The starting design is a nanobody modelled against the strands and neighboring loops of a BIG2 domain-containing protein from Gongylonema pulchrum. Every structure here, and every gain or loss in binding, is a computational estimate rather than a measurement.

Target sequence: MSRILSCFYTVLIIRFAVQVDFEDEYRIPRDSRPGTVFGSVVAKSGTTVEYFTTNFNGETTSNAVQWADVDRRTGELRIIRNPKGRFANMEITMVSEGFTKTVTVSFLL

Starting nanobody: QVQLQESGGGLVQAGGSLRLSCTYSGQIYRIKYMGWFRQAPGKERETVATINMMNGNTQYADAVKGRFTISRDNAKDTVYLEMNSLKPEDTAVYYCASSRINSGPDEYDNWGQGTQVTVSS

This is the structural model for those sequences.
């Protein structure tokens, strides 16, 4: 009897880990225009999650300009400038009550 | 798959300089970190220098700090190790390696063949 109740409490504690649904990479047409939504990152937190781009590296030289972003409230991935280069990587930080997690998505042109 | 090719090793006098090159190809968009590692005879392989390919941040082993510089040239898909003030204890086979985005920290899953650096006294 008592061992079964202890097991249930242990399982409940483990359930606070946040799962994140996202694709590792996206194929982006070179002619994509600002405003285009092409994907999303979803944290299954159970509380409100905010999404931030915390790093963006375009492939080209030190002048790389960020051309994709994540919607702070929805996690939608959007083109914000004409895409450049062969690829780019974007770090997305997700913040919710008691939790912070970072993932990286890749864009292929 | 990422392919790595080192070059630039050789024999050099103590106090001298050498530049290693590592050209990367294939699915290069999967690369998050590039690094140089070395293994001397009878010793374990050790980290020399790493570079975050997303933001350019670098890290160095204490033994090489101030003497070695890791850098990249994305136009040539190449990472360099500039080695200055070389000492006999820098003698080793030097390896280039890469890690993928979203892999665990310090998980380098692609390795070059290695290039010998020998520093004579």
């Amino acid at each position: 009897m008592s061992r079964i109740l202890s097991c249930f409490y242990t399982v409940l504690i483990i359930r606070f880990a946040v799962q994140v649904d996202f694709e590792d990479e996206y194929r982006i047409p070179r002619d994509s225009r600002p405003g285009t939504v092409f994907g999303s990152v979803v944290a299954k937190s159970g509380t409100t999650v905010e999404y931030f781009t915390t790093n963006f590296n375009g492939e080209t030289t030190s002048n790389a300009v960020q051309w994709a972003d994540v919607d702070r409230r929805t996690g939608e991935l959007r083109i914000i400038r004409n895409p450049k280069g062969r690829f780019a990587n974007m770090e997305i930080t997700m913040v919710s009550e008691g939790f912070t997690k970072t993932v990286t998505v890749s864009f292929l042109l | 798959q990422v392919q790595l090719q080192e070059s630039g090793g050789g024999l050099v006098q103590a106090g001298g300089s050498l530049r290693l090159s590592c050209t990367y190809s294939g699915q290069i968009y999967r690369i998050k970190y590039m690094g140089w590692f070395r293994q001397a005879p009878g010793k374990e392989r050790e980290t020399v220098a790493t570079i975050n390919m997303m933001n350019g941040n670098t890290q160095y082993a204490d033994a090489v700090k101030g003497r070695f510089t890791i850098s990249r040239d994305n136009a040539k898909d190449t990472v360099y190790l500039e080695m200055n003030s070389l000492k006999p204890e820098d003698t080793a086979v030097y390896y280039c390696a890469s890690s993928r985005i979203n892999s665990g920290p310090d998980e380098y899953d692609n390795w070059g063949q290695g290039t010998q650096v020998t520093v004579s006294s």

Residues are numbered sequentially along each chain, not by an antibody scheme. In the binder's CDR1 loop, I28 rests on target F87, Y29 lies against target E25, F87 and L108 while hydrogen-bonding to E25, and R30 forms a salt bridge with that same glutamate. In CDR2, M54 touches target N57 and E91. In CDR3, I101 and N102 meet target T104. The framework contributes too: N74 hydrogen-bonds to the backbone of target E59, and D77 pairs with target R86.

## Candidate 1: Y29F and N102Q

Y29F with N102Q makes a far poorer predicted binder than the start. Phenylalanine keeps the ring but lacks the hydroxyl that can bond to target E25. Glutamine lengthens a side chain that reached the backbone of target T104. The nanobody can no longer be placed reliably, and either change could be responsible.

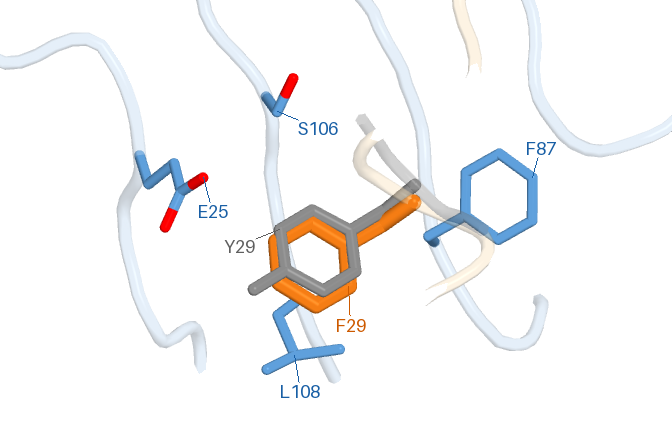
Y29F beside target E25, F87, S106 and L108, with the old side chain gray, the new one orange and target residues blue. Each close-up shows one of several predicted models, with close polar atoms joined by dashes; only those that persist from model to model count as bonds in the text.

## Candidate 2: R30Y

R30Y underperforms the start in silico. Arginine offered a positive charge to target E25, which neutral tyrosine cannot do. No dependable binding pose emerges, suggesting that the charge pair helps hold CDR1 in place.

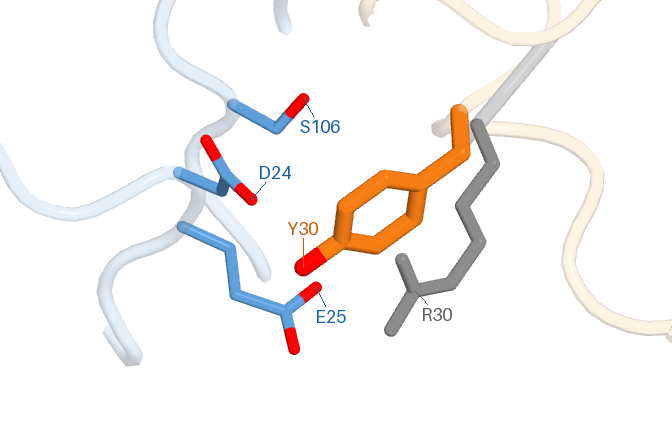
R30Y laid onto the earlier design's pose, near target D24, E25 and S106.

## Candidate 3: I28M

With I28M, predicted binding is reduced. Isoleucine sat against target F87, whereas the methionine variant has no well-defined placement. Both side chains are hydrophobic, so the compact, branched shape of isoleucine may matter as well as its greasiness.

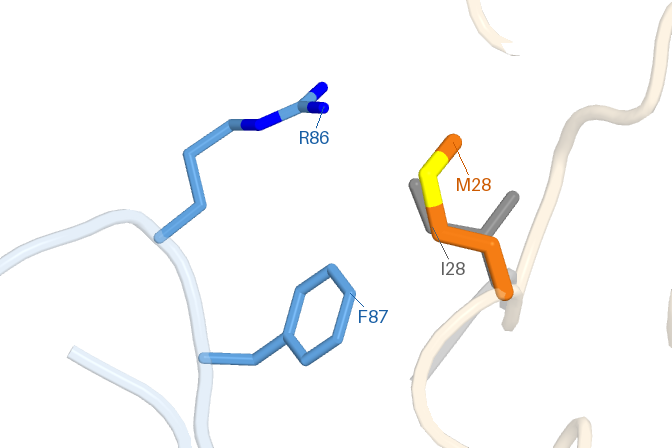
I28M next to target R86 and F87.

## Candidate 4: I28A and I101R

Combining I28A and I101R is computed to be strongly unfavorable. Alanine removes most of the side chain that met target F87, and arginine puts a long, charged group where isoleucine touched target T104. The resulting pose is too uncertain to separate their effects, and the start remains the running best.

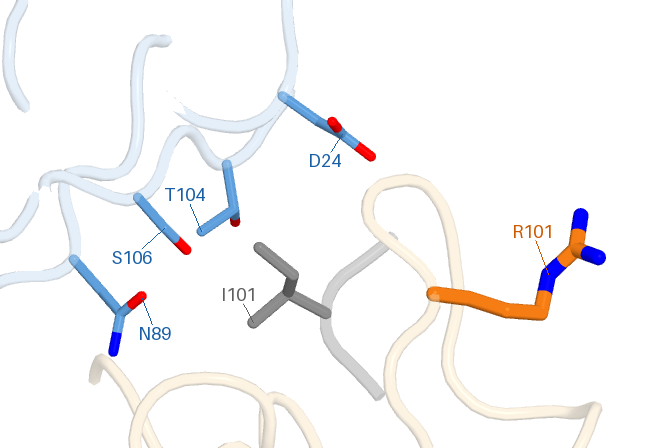
I101R among target D24, N89, T104 and S106.

## Candidate 5: Y29W and I101V

Y29W plus I101V outperforms the start in silico and becomes the running best. Tryptophan preserves the packing against target E25, F87 and L108 and the hydrogen bond to E25, as suits a broad ring with its own NH donor. Backbone hydrogen bonds appear between binder W29 and target N89, and between binder M54 and target N57. The smaller valine still touches target T104. The contacts point toward tryptophan, but neither change is tested alone.

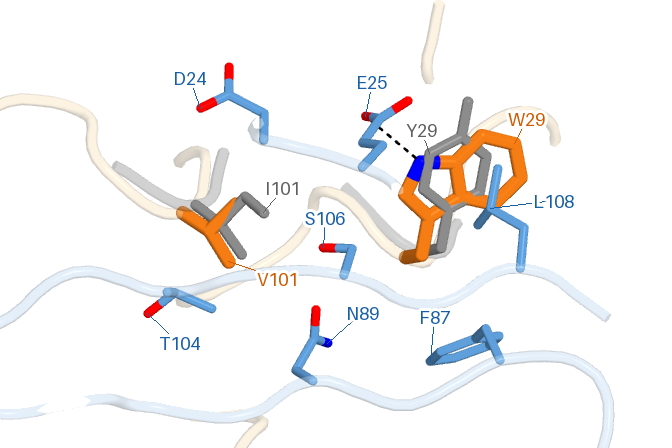
Y29W and I101V with target D24, E25, F87, N89, T104, S106 and L108.

## Candidate 6: I28F and K32R

Adding I28F and K32R to the new running best reduces predicted binding. Phenylalanine reaches target R86 as well as F87. However, binder K32 had a salt bridge with target E91, and arginine finds no lasting partner despite carrying the same charge. That loss may outweigh the wider packing, or the ring itself may fit poorly.

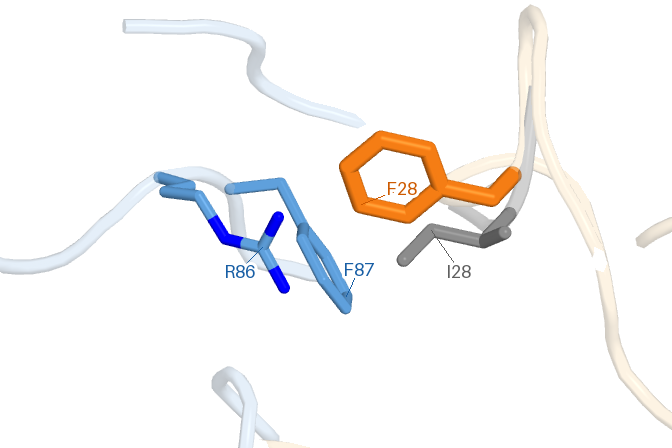
I28F alongside target R86 and F87.

## Candidate 7: I28T

I28T alone gives a much poorer predicted binder. Threonine is branched like isoleucine, but it is smaller and brings a hydroxyl to the spot that faced target F87. The model finds no convincing pose, consistent with this contact needing enough nonpolar surface.

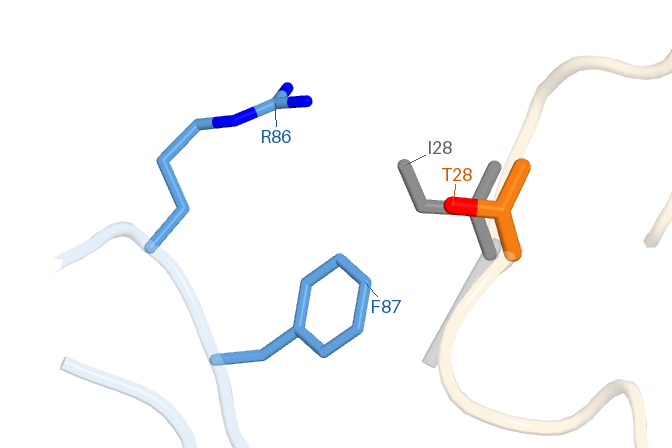
I28T near target R86 and F87.

## Candidate 8: N102S

N102S is computed to be unfavorable. Asparagine lay against target T104 and hydrogen-bonded to its backbone, while serine makes no persistent contact, perhaps because it is too short. Binder V101 also loses touch with T104, so the effect spreads beyond the changed residue.

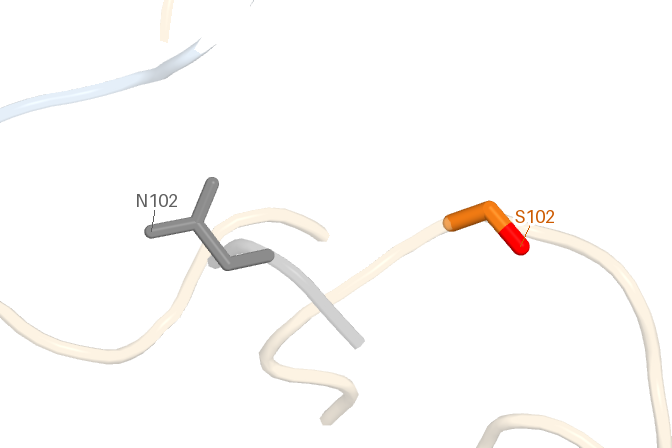
N102S with the old binder laid onto the new pose and no target residue close enough to draw.

## Candidate 9: I28Y and N102D

Predicted binding falls sharply with I28Y and N102D. Tyrosine places a large, polar-tipped ring where isoleucine met target F87. Aspartate resembles asparagine in shape, but is negatively charged and cannot donate a hydrogen bond to the backbone of target T104. With no reliable pose, both remain possible causes.

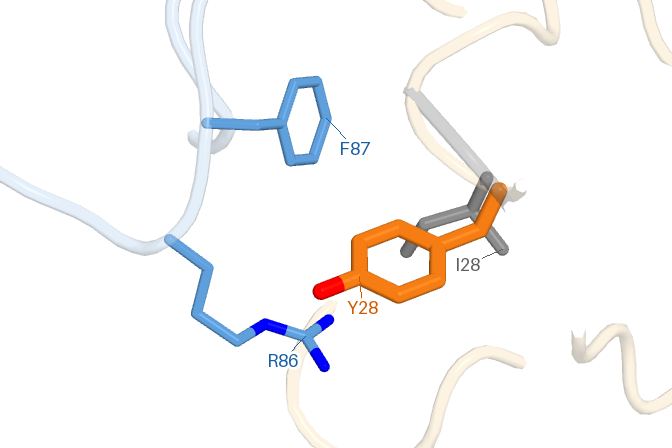
I28Y beside target R86 and F87.

## Candidate 10: W29H and N102L

W29H together with N102L underperforms the running best in silico. Histidine still hydrogen-bonds to target E25 and touches F87 and L108, but gives up the packing on E25 and the backbone bond to target N89. Leucine does not maintain asparagine's hold on target T104. The nanobody also shifts, breaking the bridge from binder K32 to target E91 and the backbone bonds from binder M53 and M54 to target N57.

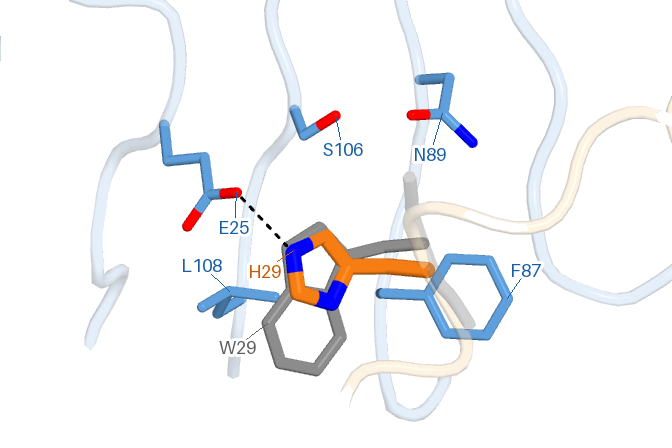
W29H among target E25, F87, N89, S106 and L108.

## Candidate 11: I28W

I28W is computed to be highly unfavorable. An aromatic partner for target F87 might seem attractive, yet replacing isoleucine leaves the nanobody without a clear docking position. Tryptophan may simply be too bulky for this spot.

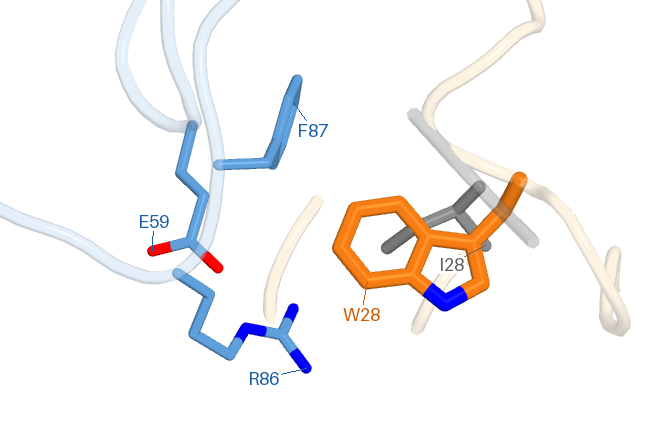
I28W with target E59, R86 and F87.

## Candidate 12: N102I

N102I yields a poorer predicted binder. Isoleucine has no polar group to bond with the backbone of target T104 and only grazes target E91. Binder V101 loses its T104 contact, and binder K32 trades its salt bridge with E91 for a hydrogen bond to target N89. Taken with serine, this suggests that asparagine's reach and polarity both count.

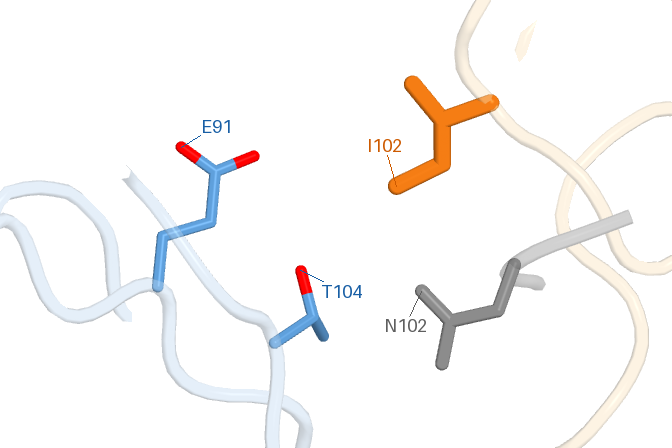
N102I near target E91 and T104, with the old binder laid onto the new pose.

## Candidate 13: W29G

W29G greatly reduces predicted binding. Glycine removes the whole side chain that spanned target E25, F87 and L108, and it may loosen the loop as well. No trustworthy pose remains, which fits a role for the ring as an anchor.

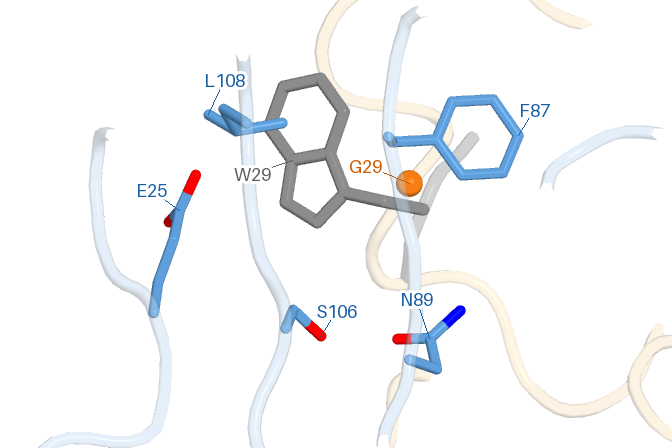
W29G facing target E25, F87, N89, S106 and L108.

## Candidate 14: I28T and N102T

I28T paired with N102T underperforms by a wide margin in silico. The changes alter the residues that met target F87 and T104, and the binder's placement becomes uncertain. Since I28T was already very damaging alone, this says little about threonine at binder position 102.

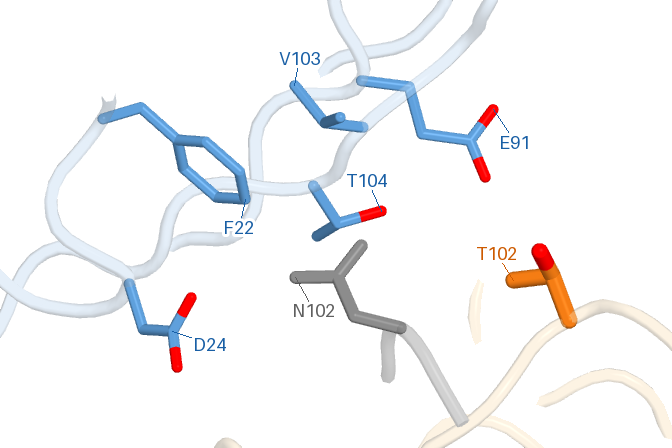
N102T laid onto the earlier design's pose, near target F22, D24, E91, V103 and T104.

## Candidate 15: W29V

The W29V variant is a far poorer predicted binder. Valine is hydrophobic, but its side chain can neither match tryptophan's spread over target F87 and L108 nor hydrogen-bond to target E25. The model again fails to settle on a pose, so a small greasy group appears insufficient here.

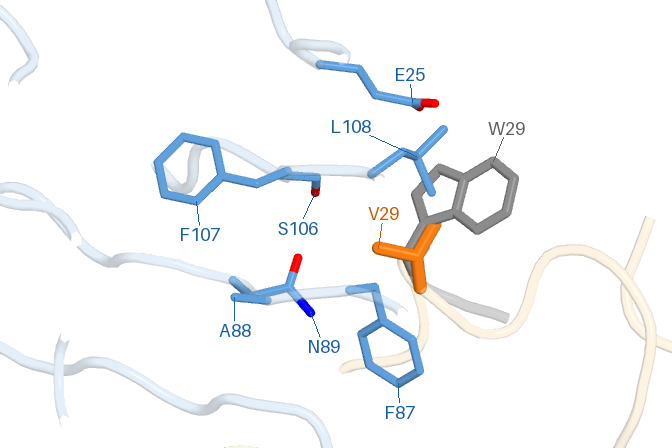
W29V surrounded by target residues including E25, F87, N89 and L108.

## Candidate 16: M53Q and G56Y

With M53Q and G56Y, predicted binding improves, and both CDR2 changes join the running best. Methionine had a backbone hydrogen bond with target N57, which glutamine only brushes. Glycine had no regular partner, whereas tyrosine hydrogen-bonds to N57 and lies against target T61 and S62. That added surface plausibly explains the gain, although the two changes are not separated.

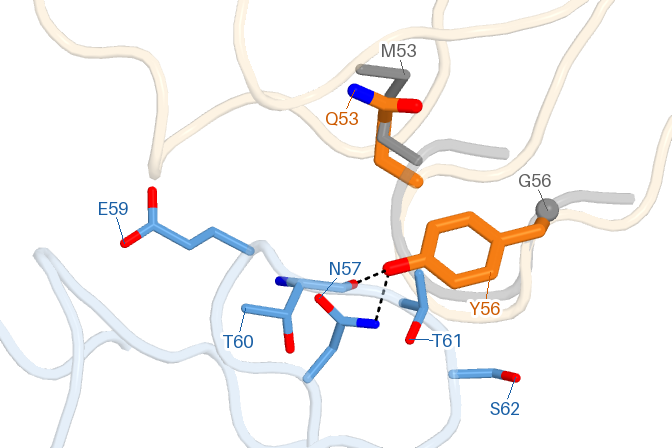
G56Y and M53Q with target N57, E59, T60, T61 and S62.

## Candidate 17: K32I

K32I is computed to be favorable and is carried forward. In the running best, the lysine no longer has its bridge to target E91 or any other stable contact. Isoleucine nestles against target N89 and T104, where a compact nonpolar group may fit better than an unpaired charge.

The surroundings adjust too. Binder W29 reaches target S106, binder R30 gains a salt bridge with target D24, and binder R100 hydrogen-bonds to the D24 backbone. In exchange, binder M54 leaves target E91, and target T104 loses its packing with binder V101 and its backbone bond with binder N102.

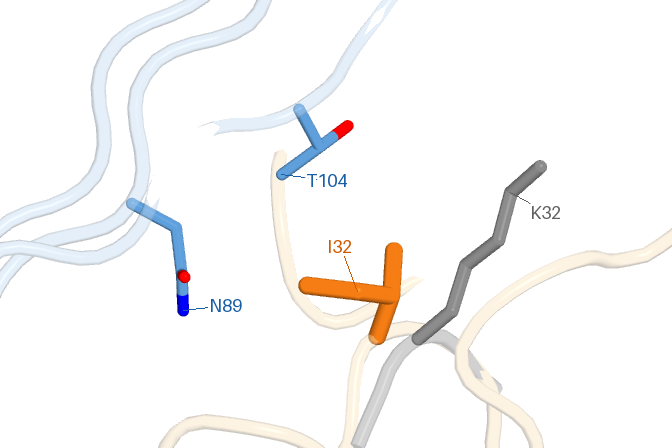
K32I beside target N89 and T104.

## The final design

Candidate 17 is the best design overall, carrying Y29W, K32I, M53Q, G56Y and I101V. It is a far better predicted binder than the start, though its interface is modelled with only moderate confidence.

Final sequence: QVQLQESGGGLVQAGGSLRLSCTYSGQIWRIIYMGWFRQAPGKERETVATINQMNYNTQYADAVKGRFTISRDNAKDTVYLEMNSLKPEDTAVYYCASSRVNSGPDEYDNWGQGTQVTVSS

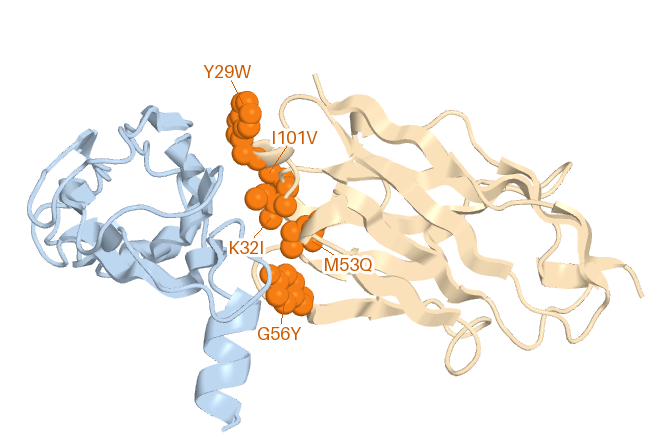
The whole final complex, with the target pale blue, the binder pale orange and side chains that differ from the start as orange spheres.

## What this target wants

The predictions favor an interface built around the binder's CDR1. Position 29 does best with a large aromatic that can donate a hydrogen bond, covering target F87 and L108 while engaging target E25. Position 28 prefers isoleucine against F87, and position 30 favors arginine beside the acidic target pair D24 and E25. At position 32, isoleucine improves on a lysine that has lost its partner.

In CDR2, binder M54 spreads across target N55, F56, N57, N89 and M90. Glutamine at binder position 53 and tyrosine at 56 are favored as a pair, although neither is among the final design's main contacts. In CDR3, binder R100 ends up carrying the polar contacts, with target D24, T104 and S106. Framework N74 bonds to the backbone of target T60, and framework D77 pairs with target R86 while sitting near the like charge of target E59. Alternatives to binder M54, N74, D77 and R100 are untested.

On the binder, the predictions argue against small side chains at 29, against longer, bulkier or more polar replacements at 28, and against trading the charge at 30 for tyrosine. They also favor keeping asparagine at 102, where every candidate with a replacement fares worse, though those comparisons all precede the loss of its hydrogen bond in the final design.